Mutations in a nanobody directed at a GntR family regulator

The chemical problem at this site was to cover aromatic and aliphatic side chains interspersed with charged and polar ones, across a surface made of both helices and loops. The target was a GntR family transcriptional regulator from a Bacillota bacterium, and the binder was a 126-residue nanobody. All structures and outcomes were computed rather than measured, so the effects on binding, however reasonable, remain predictions.

Target sequence: MDIVLSSKSPLPIYKQIEECIKSDILSRKLKGDEPLPSIRQLASSLKISVITIKNAYEELEKDGFIYSCPGKGFYVCFFTEAQLRLYKKAIVKQTIENQMSYLRPMGISEEEIKDVFKNVK

Starting nanobody: EVQLVESGGGLVQPGGSLRLSCAASGRTSSIKAMAWFRQAPGQEREFVAGIVVSNGNTLYADSVRGRFTNSRDNSKNTLYLQMNSLRAEDTAVYYCAAIDNSNLALLVLPRSLDYWGQGTLVTVSS

Backbone model:
């Protein structure tokens, strides 16, 4: 598990932790049913408050990336390849739609956009 | 509190069609995205289709793309699933689910959904 925090990021620290863990899950670096460090262990390791780690873990649990077992801690949810593929497809689709909503009022044609995408590596 | 009630399930022959409905009641303003899931006996719930309320952005599982159409009547707070060209493997209990979040990607993850209906059984059998 690789957590890199930046004071230059516009994201709150708990959100940076959340995104790092989410990225490791989506890339299979963290596997289904794998235990996460305890809140106290991770807070000590990163030298940040317990409440910050708790907030990150609570958001990951709310979003369905991790689950808790009473008395045992937190674990990574299991995802099939199909679920991960659909999740990534949804992110791409939502990102593109957000950009299209920005571009449409500018009068930029779909043809111009498709032409640019032909040259994207 | 939000309540979701599915209807429209039943027995249908392969190649047939069904239309499922999911009526939302209660704090419907907190519903930002909705999805259909299904669960066959002995299997985990799987994502079928999702829609973001504000912009109609949709996502379909590969197994149903081109056969199922997800739509929503915003004035009635009702989600629909038109199922065409039904196959035996579509046999399942179909669940409606909703979340107070416009993130399409979260709809794929069943643990992220805030509200669930009771389910409606669809049986595709000769």
């Amino acid at each position: 598990m690789d957590i890199v925090l930046s004071s230059k990021s516009p994201l709150p620290i708990y959100k940076q932790i959340e995104e790092c863990i989410k990225s490791d899950i989506l890339s299979r670096k963290l596997k289904g049913d794998e235990p996460l460090p305890s809140i106290r262990q991770l807070a000590s390791s990163l030298k940040i408050s317990v409440i910050t780690i708790k907030n990150a873990y609570e958001e990951l649990e709310k979003d369905g990336f991790i689950y808790s077992c009473p008395g045992k801690g937190f674990y990574v949810c299991f995802f099939t390849e199909a679920q991960l593929r659909l999740y990534k497809k949804a992110i791409v689709k939502q990102t593109i739609e957000n950009q299209m909503s920005y571009l449409r009022p500018m009068g930029i044609s779909e043809e111009e956009i498709k032409d640019v995408f032909k040259n994207v590596k | 509190e939000v309540q979701l009630v599915e209807s429209g399930g039943g027995l249908v022959q392969p190649g047939g069609s069904l239309r499922l409905s999911c009526a939302a009641s209660g704090r419907t303003s907190s519903i930002k995205a909705m999805a259909w899931f299904r669960q066959a006996p002995g299997q985990e719930r799987e994502f079928v289709a999702g829609i973001v309320v504000s912009n109609g952005n949709t996502l379909y599982a590969d197994s149903v793309r081109g056969r199922f159409t997800n739509s929503r009547d915003n004035s009635k707070n009702t989600l629909y699933l038109q199922m065409n060209s039904l196959r035996a493997e579509d046999t399942a209990v179909y669940y409606c689910a909703a979340i107070d979040n416009s993130n399409l990607a979260l709809l794929v993850l069943p643990r992220s959904l805030d509200y669930w209906g009771q389910g409606t059984l669809v049986t595709v059998s000769s």

Numbering is sequential along each chain, without an antibody scheme. Initially, the binder's CDR2 loop lay against target Lys89, Ala90 and Lys93, while CDR3 reached from target Gln94 across Tyr87 to Asp63 and Phe65. Binder framework Asp62 formed a salt bridge with target Arg85. All mutations were in the binder, and each variant was built on and compared with the best design so far.

The first variant, p.Leu104Ser with p.Ser112Gln in CDR3, had lower predicted affinity. Ser104 still hydrogen-bonded to target Gln94 but gave up leucine's packing on Ala90 and Lys93. A new bond from Gln112 to the target Lys62 backbone apparently did not make up for the lost nonpolar contact.

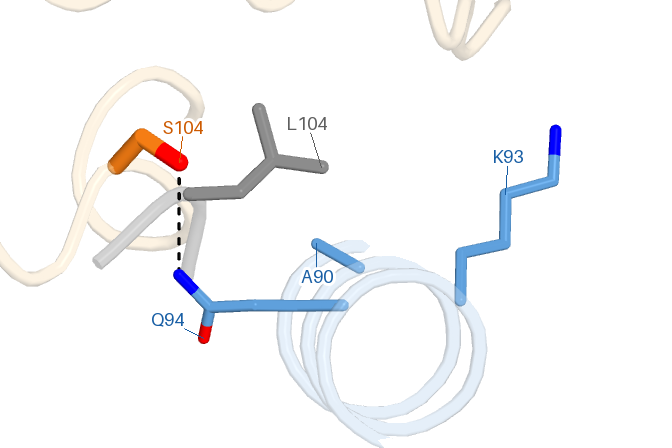
The p.Leu104Ser site with target Ala90, Lys93 and Gln94, showing the old side chain in gray, the new in orange and target residues in blue. These views use one predicted model apiece and draw its polar contacts as dashes; the discussion ignores those that don't recur across predictions.

Predicted affinity was higher with p.Asn55Ser in CDR2 and p.Ser112Ala in CDR3, and both were carried forward. Position 55 lost a marginal contact with target Glu97, Ala112 packed on target Asp63 as serine had, and binder Leu104 gained packing on target Gln94. These small shifts did not clearly explain the gain.

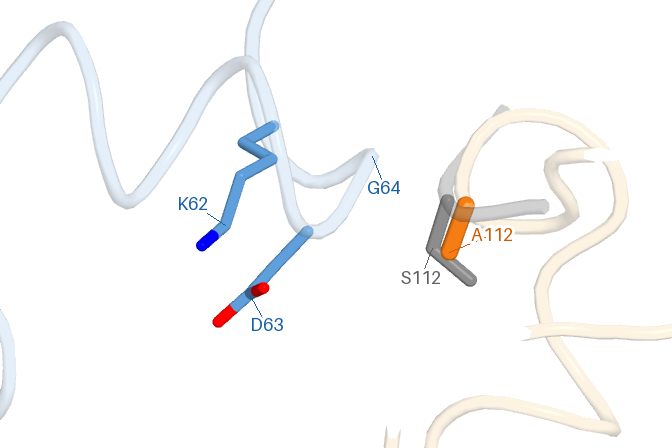
The p.Ser112Ala site with target Lys62, Asp63 and Gly64.

Combining p.Thr58Ile with p.Leu104Phe lowered predicted affinity. Position 58 in CDR2 kept its backbone hydrogen bond to target Lys93. Phe104 packed on target Gln94 and Glu97, but lost leucine's contacts with Ala90 and Lys93 and its backbone bond to Gln94, suggesting that the ring fitted this helix less well.

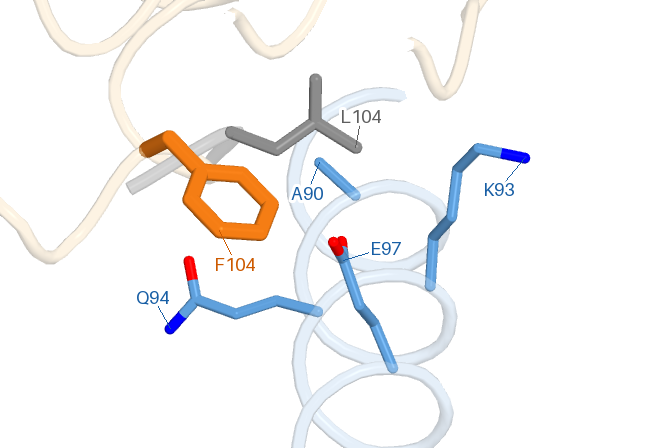
The p.Leu104Phe site with target Ala90, Lys93, Gln94 and Glu97.

The pair p.Leu59Phe and p.Val108Pro also gave lower predicted affinity. In CDR2, Phe59 added target Leu86 and Lys93 to leucine's contacts with Lys89 and Ala90. In CDR3, however, Pro108 kept target Leu86 but lost Gln83, and binder Leu104 left target Ala90. Broader contact in one loop may have cost fit in the other.

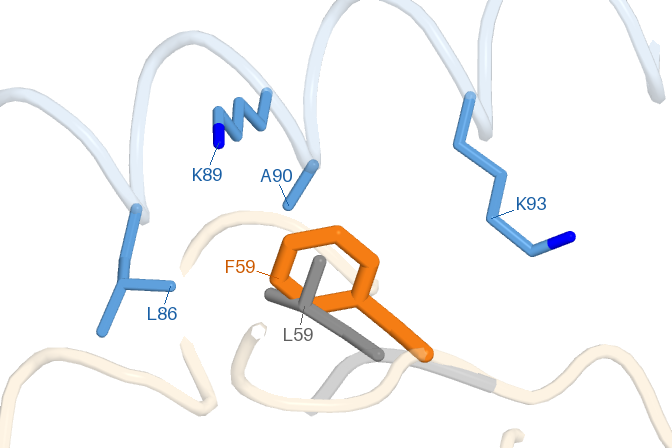
The p.Leu59Phe site with target Leu86, Lys89, Ala90 and Lys93.

With p.Asn103Phe and p.Val108Gly, predicted affinity was far lower, and the complex could not be modelled reliably. Asn103 had only grazed target Gln94, whereas Val108 had packed on target Gln83 and Leu86. Either the added bulk or the loss of valine's side chain could have unsettled CDR3.

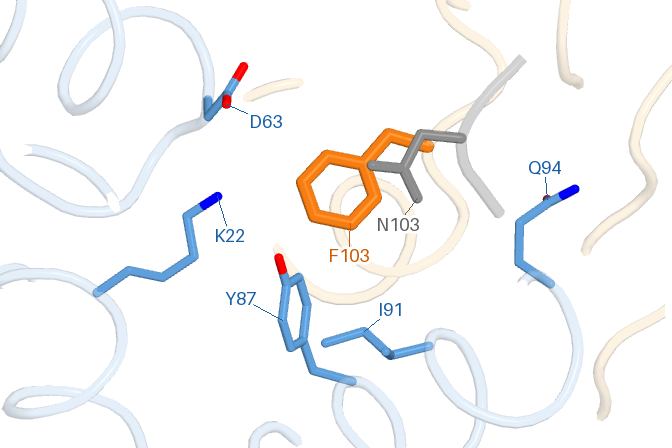
The p.Asn103Phe variant laid onto the earlier design's pose, with target Lys22, Asp63, Tyr87, Ile91 and Gln94.

Introducing p.Ala105Leu and p.Leu109Trp made predicted affinity far lower and left the binding orientation uncertain. Ala105 had rested on target Tyr87, and Leu109 on target Phe65, Phe79 and Tyr87. Enlarging both residues around the same tyrosine may have crowded the interface.

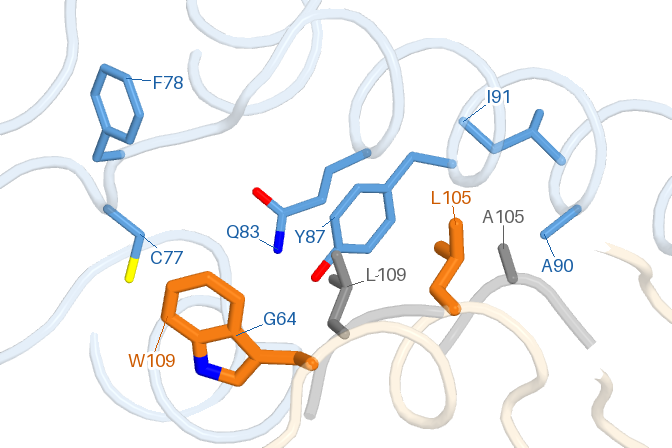
The p.Leu109Trp and p.Ala105Leu sites with target Gly64, Cys77, Phe78, Gln83, Tyr87, Ala90 and Ile91.

Predicted affinity was essentially unchanged by p.Val52Ile and p.Leu106Pro, which were not retained. Position 52 in CDR2 stayed at the fringe of target Gln94, while Pro106 exchanged leucine's packing on target Asp63 for a glancing contact with Tyr87. That packing therefore seemed dispensable in this design.

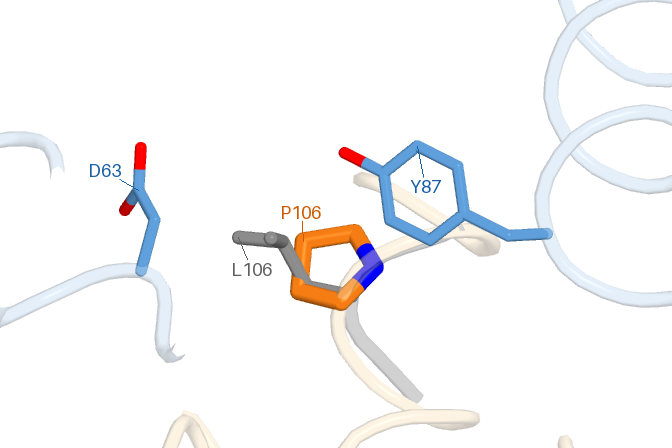
The p.Leu106Pro site with target Asp63 and Tyr87.

The variant carrying p.Asn57Thr and p.Ala105Gly had higher predicted affinity and became the best design so far. Asn57 in CDR2 had only packed on target Glu97; Thr57 also hydrogen-bonded to it and packed on Lys93, consistent with a side chain offering both a hydroxyl and a methyl group. Gly105 merely brushed target Tyr87, Ala90 and Ile91. The two contributions could not be separated.

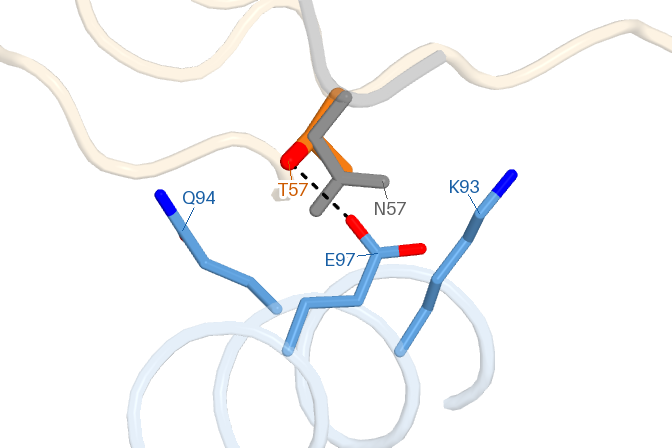
The p.Asn57Thr site with target Lys93, Gln94 and Glu97.

Adding p.Leu109Trp and p.Asp114Gln produced higher predicted affinity, and both were kept. Trp109 preserved leucine's packing on target Phe65, Phe79 and Tyr87, reached Gln83, and hydrogen-bonded to the Asp63 backbone, which an indole NH can do and a leucine side chain cannot. Binder Arg111 gained bonds to the target Gly64 and Phe78 backbones, while Gln114 gave up aspartate's salt bridge with target Lys62. Tryptophan's earlier setback may thus have reflected its pairing with Leu105 rather than glycine.

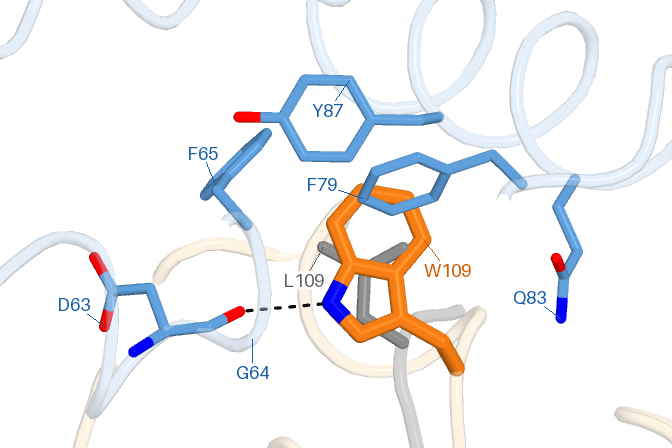
The p.Leu109Trp site with target Asp63, Gly64, Phe65, Phe79, Gln83 and Tyr87.

Far lower predicted affinity followed p.Leu104Phe with p.Arg111Asn. The shorter Asn111 lost arginine's bonds to the target Gly64 and Phe78 backbones and its packing on Gly64, Cys77 and Phe79, probably for lack of reach. Phe104 again lacked contact with target Ala90, and the framework salt bridge to target Arg85 disappeared.

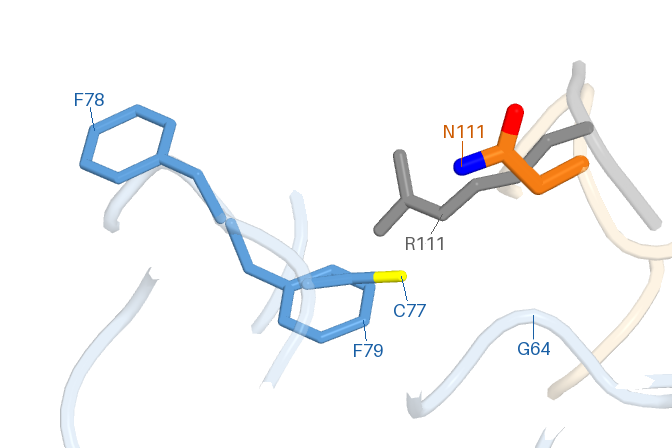
The p.Arg111Asn site with target Gly64, Cys77, Phe78 and Phe79.

For p.Leu59Gly with p.Leu104Tyr, predicted affinity was far lower, and no dependable binding arrangement emerged. Both leucines had packed on target Ala90, with Leu59 also covering Lys89 and Leu104 covering Gln94. Removing one side chain and making the other aromatic plausibly undermined the grip on this helix.

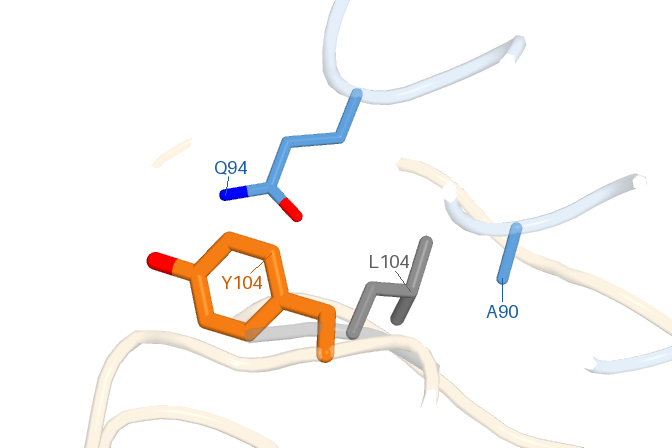
The p.Leu104Tyr site with target Ala90 and Gln94.

The mutations p.Asn103Asp and p.Trp109Leu gave lower predicted affinity. Asp103 lost the hydrogen bond that asparagine had by then formed with target Tyr87. Leu109 kept the aromatic contacts but lost target Gln83 and the Asp63 backbone bond, and binder Arg111 lost its bonds to the target backbone. This suggested that tryptophan helped to position the arginine.

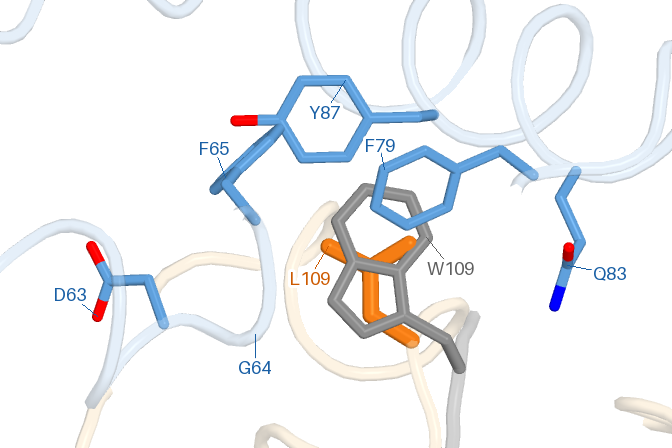
The p.Trp109Leu site with target Asp63, Gly64, Phe65, Phe79, Gln83 and Tyr87.

Predicted affinity was lower with p.Val52Tyr and p.Asn101Lys. In CDR3, Lys101 replaced a faint contact with target Asp63 by salt bridges to Glu59 and Asp63, while Tyr52 remained marginal to target Gln94. The contacts did not explain the decline, although exposed salt bridges often repay little of the cost of shedding water.

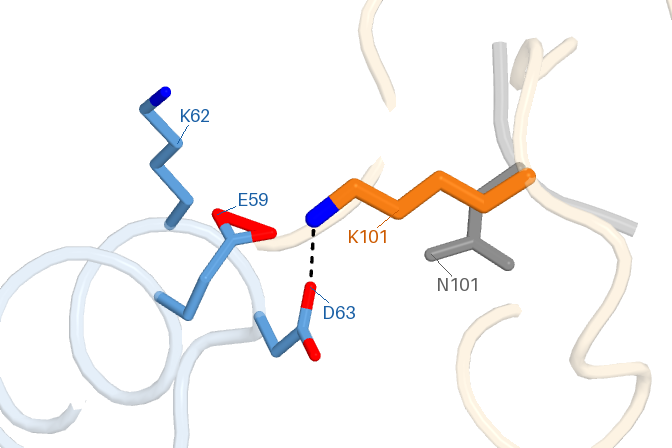
The p.Asn101Lys site with target Glu59, Lys62 and Asp63.

Together, p.Pro110Arg and p.Arg111Thr resulted in far lower predicted affinity. Neither new residue held a consistent contact with the target. Pro110 had only skimmed target Gln83, so the loss of Arg111's backbone bonds and packing was the likelier cause, though removing proline may also have loosened CDR3.

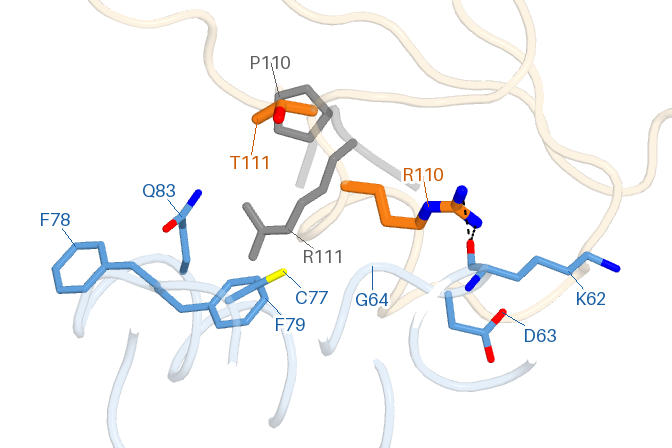
The p.Arg111Thr and p.Pro110Arg sites with target Lys62, Asp63, Gly64, Cys77, Phe78, Phe79 and Gln83.

A variant with p.Ser102Gly and p.Val108Gly showed lower predicted affinity. Gly102 preserved the backbone hydrogen bond to target Gln94, which needs no side chain. Gly108 lost most of valine's packing on target Gln83 and Leu86, and the framework salt bridge to target Arg85 broke. Lost packing and a more flexible loop were both plausible causes.

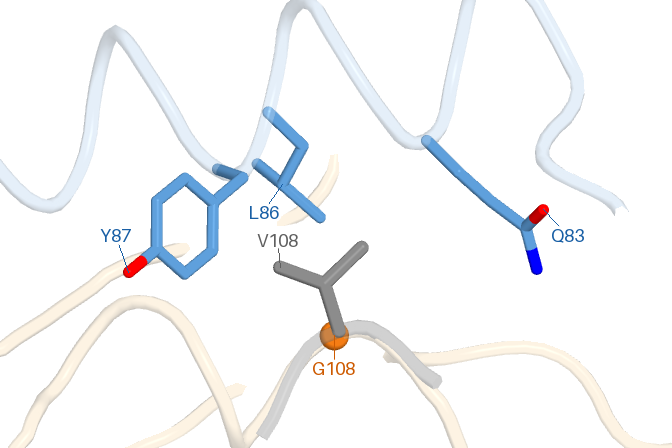
The p.Val108Gly site with target Gln83, Leu86 and Tyr87.

The reversions p.Trp109Leu and p.Ala112Ser lowered predicted affinity. Ser112 packed on target Asp63 as alanine had. Leu109 again lost target Gln83 and the Asp63 backbone bond, and binder Arg111 withdrew from target Gly64 and Phe79. The repeated pattern supported a role for tryptophan in organizing this region, although it was never changed alone.

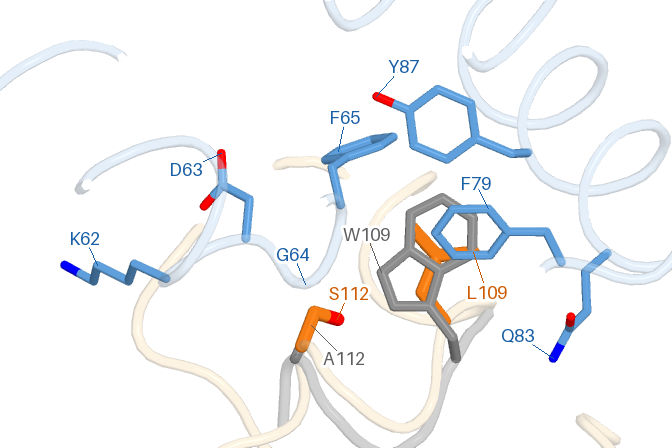
The p.Trp109Leu and p.Ala112Ser sites with target Lys62, Asp63, Gly64, Phe65, Phe79, Gln83 and Tyr87.

The best design overall came from the ninth variant and carried p.Asn55Ser, p.Asn57Thr, p.Ala105Gly, p.Leu109Trp, p.Ser112Ala and p.Asp114Gln. Its interface was modelled with confidence, and its predicted affinity was far higher than that of the starting nanobody.

Final nanobody: EVQLVESGGGLVQPGGSLRLSCAASGRTSSIKAMAWFRQAPGQEREFVAGIVVSSGTTLYADSVRGRFTNSRDNSKNTLYLQMNSLRAEDTAVYYCAAIDNSNLGLLVWPRALQYWGQGTLVTVSS

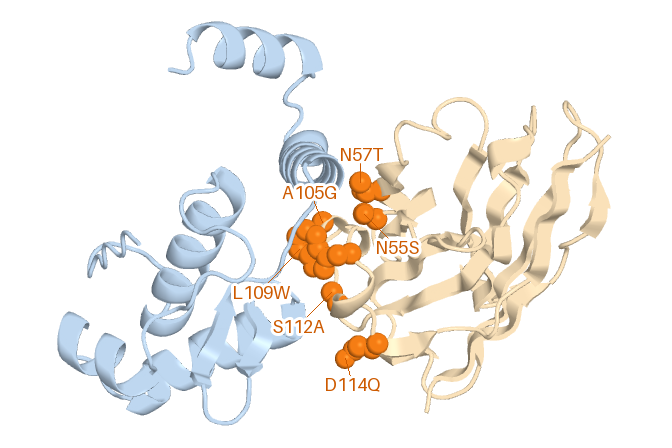
The final complex, with the target in pale blue, the binder in pale orange and side chains that differ from the start as orange spheres.

Although the mutations were always paired, the predictions favored a consistent pattern in CDR3. They favored tryptophan at binder position 109, covering target Phe65, Phe79 and Tyr87 and bonding to the Asp63 backbone, with arginine at 111 reaching the Gly64 and Phe78 backbones and small residues at 105 and 112. Along the target helix, they favored aliphatic side chains: binder Leu59 and Leu104 on Ala90, and Val108 on Gln83 and Leu86. Polar support came from binder Thr57 to target Glu97, binder Asn103 to target Tyr87, and binder Asp62 to target Arg85. The predictions argued against aromatic or small polar residues at binder position 104, glycine at 59 or 108, shorter residues at 111, and enlarging 105 and 109 together. An added salt bridge did not by itself signal higher predicted affinity.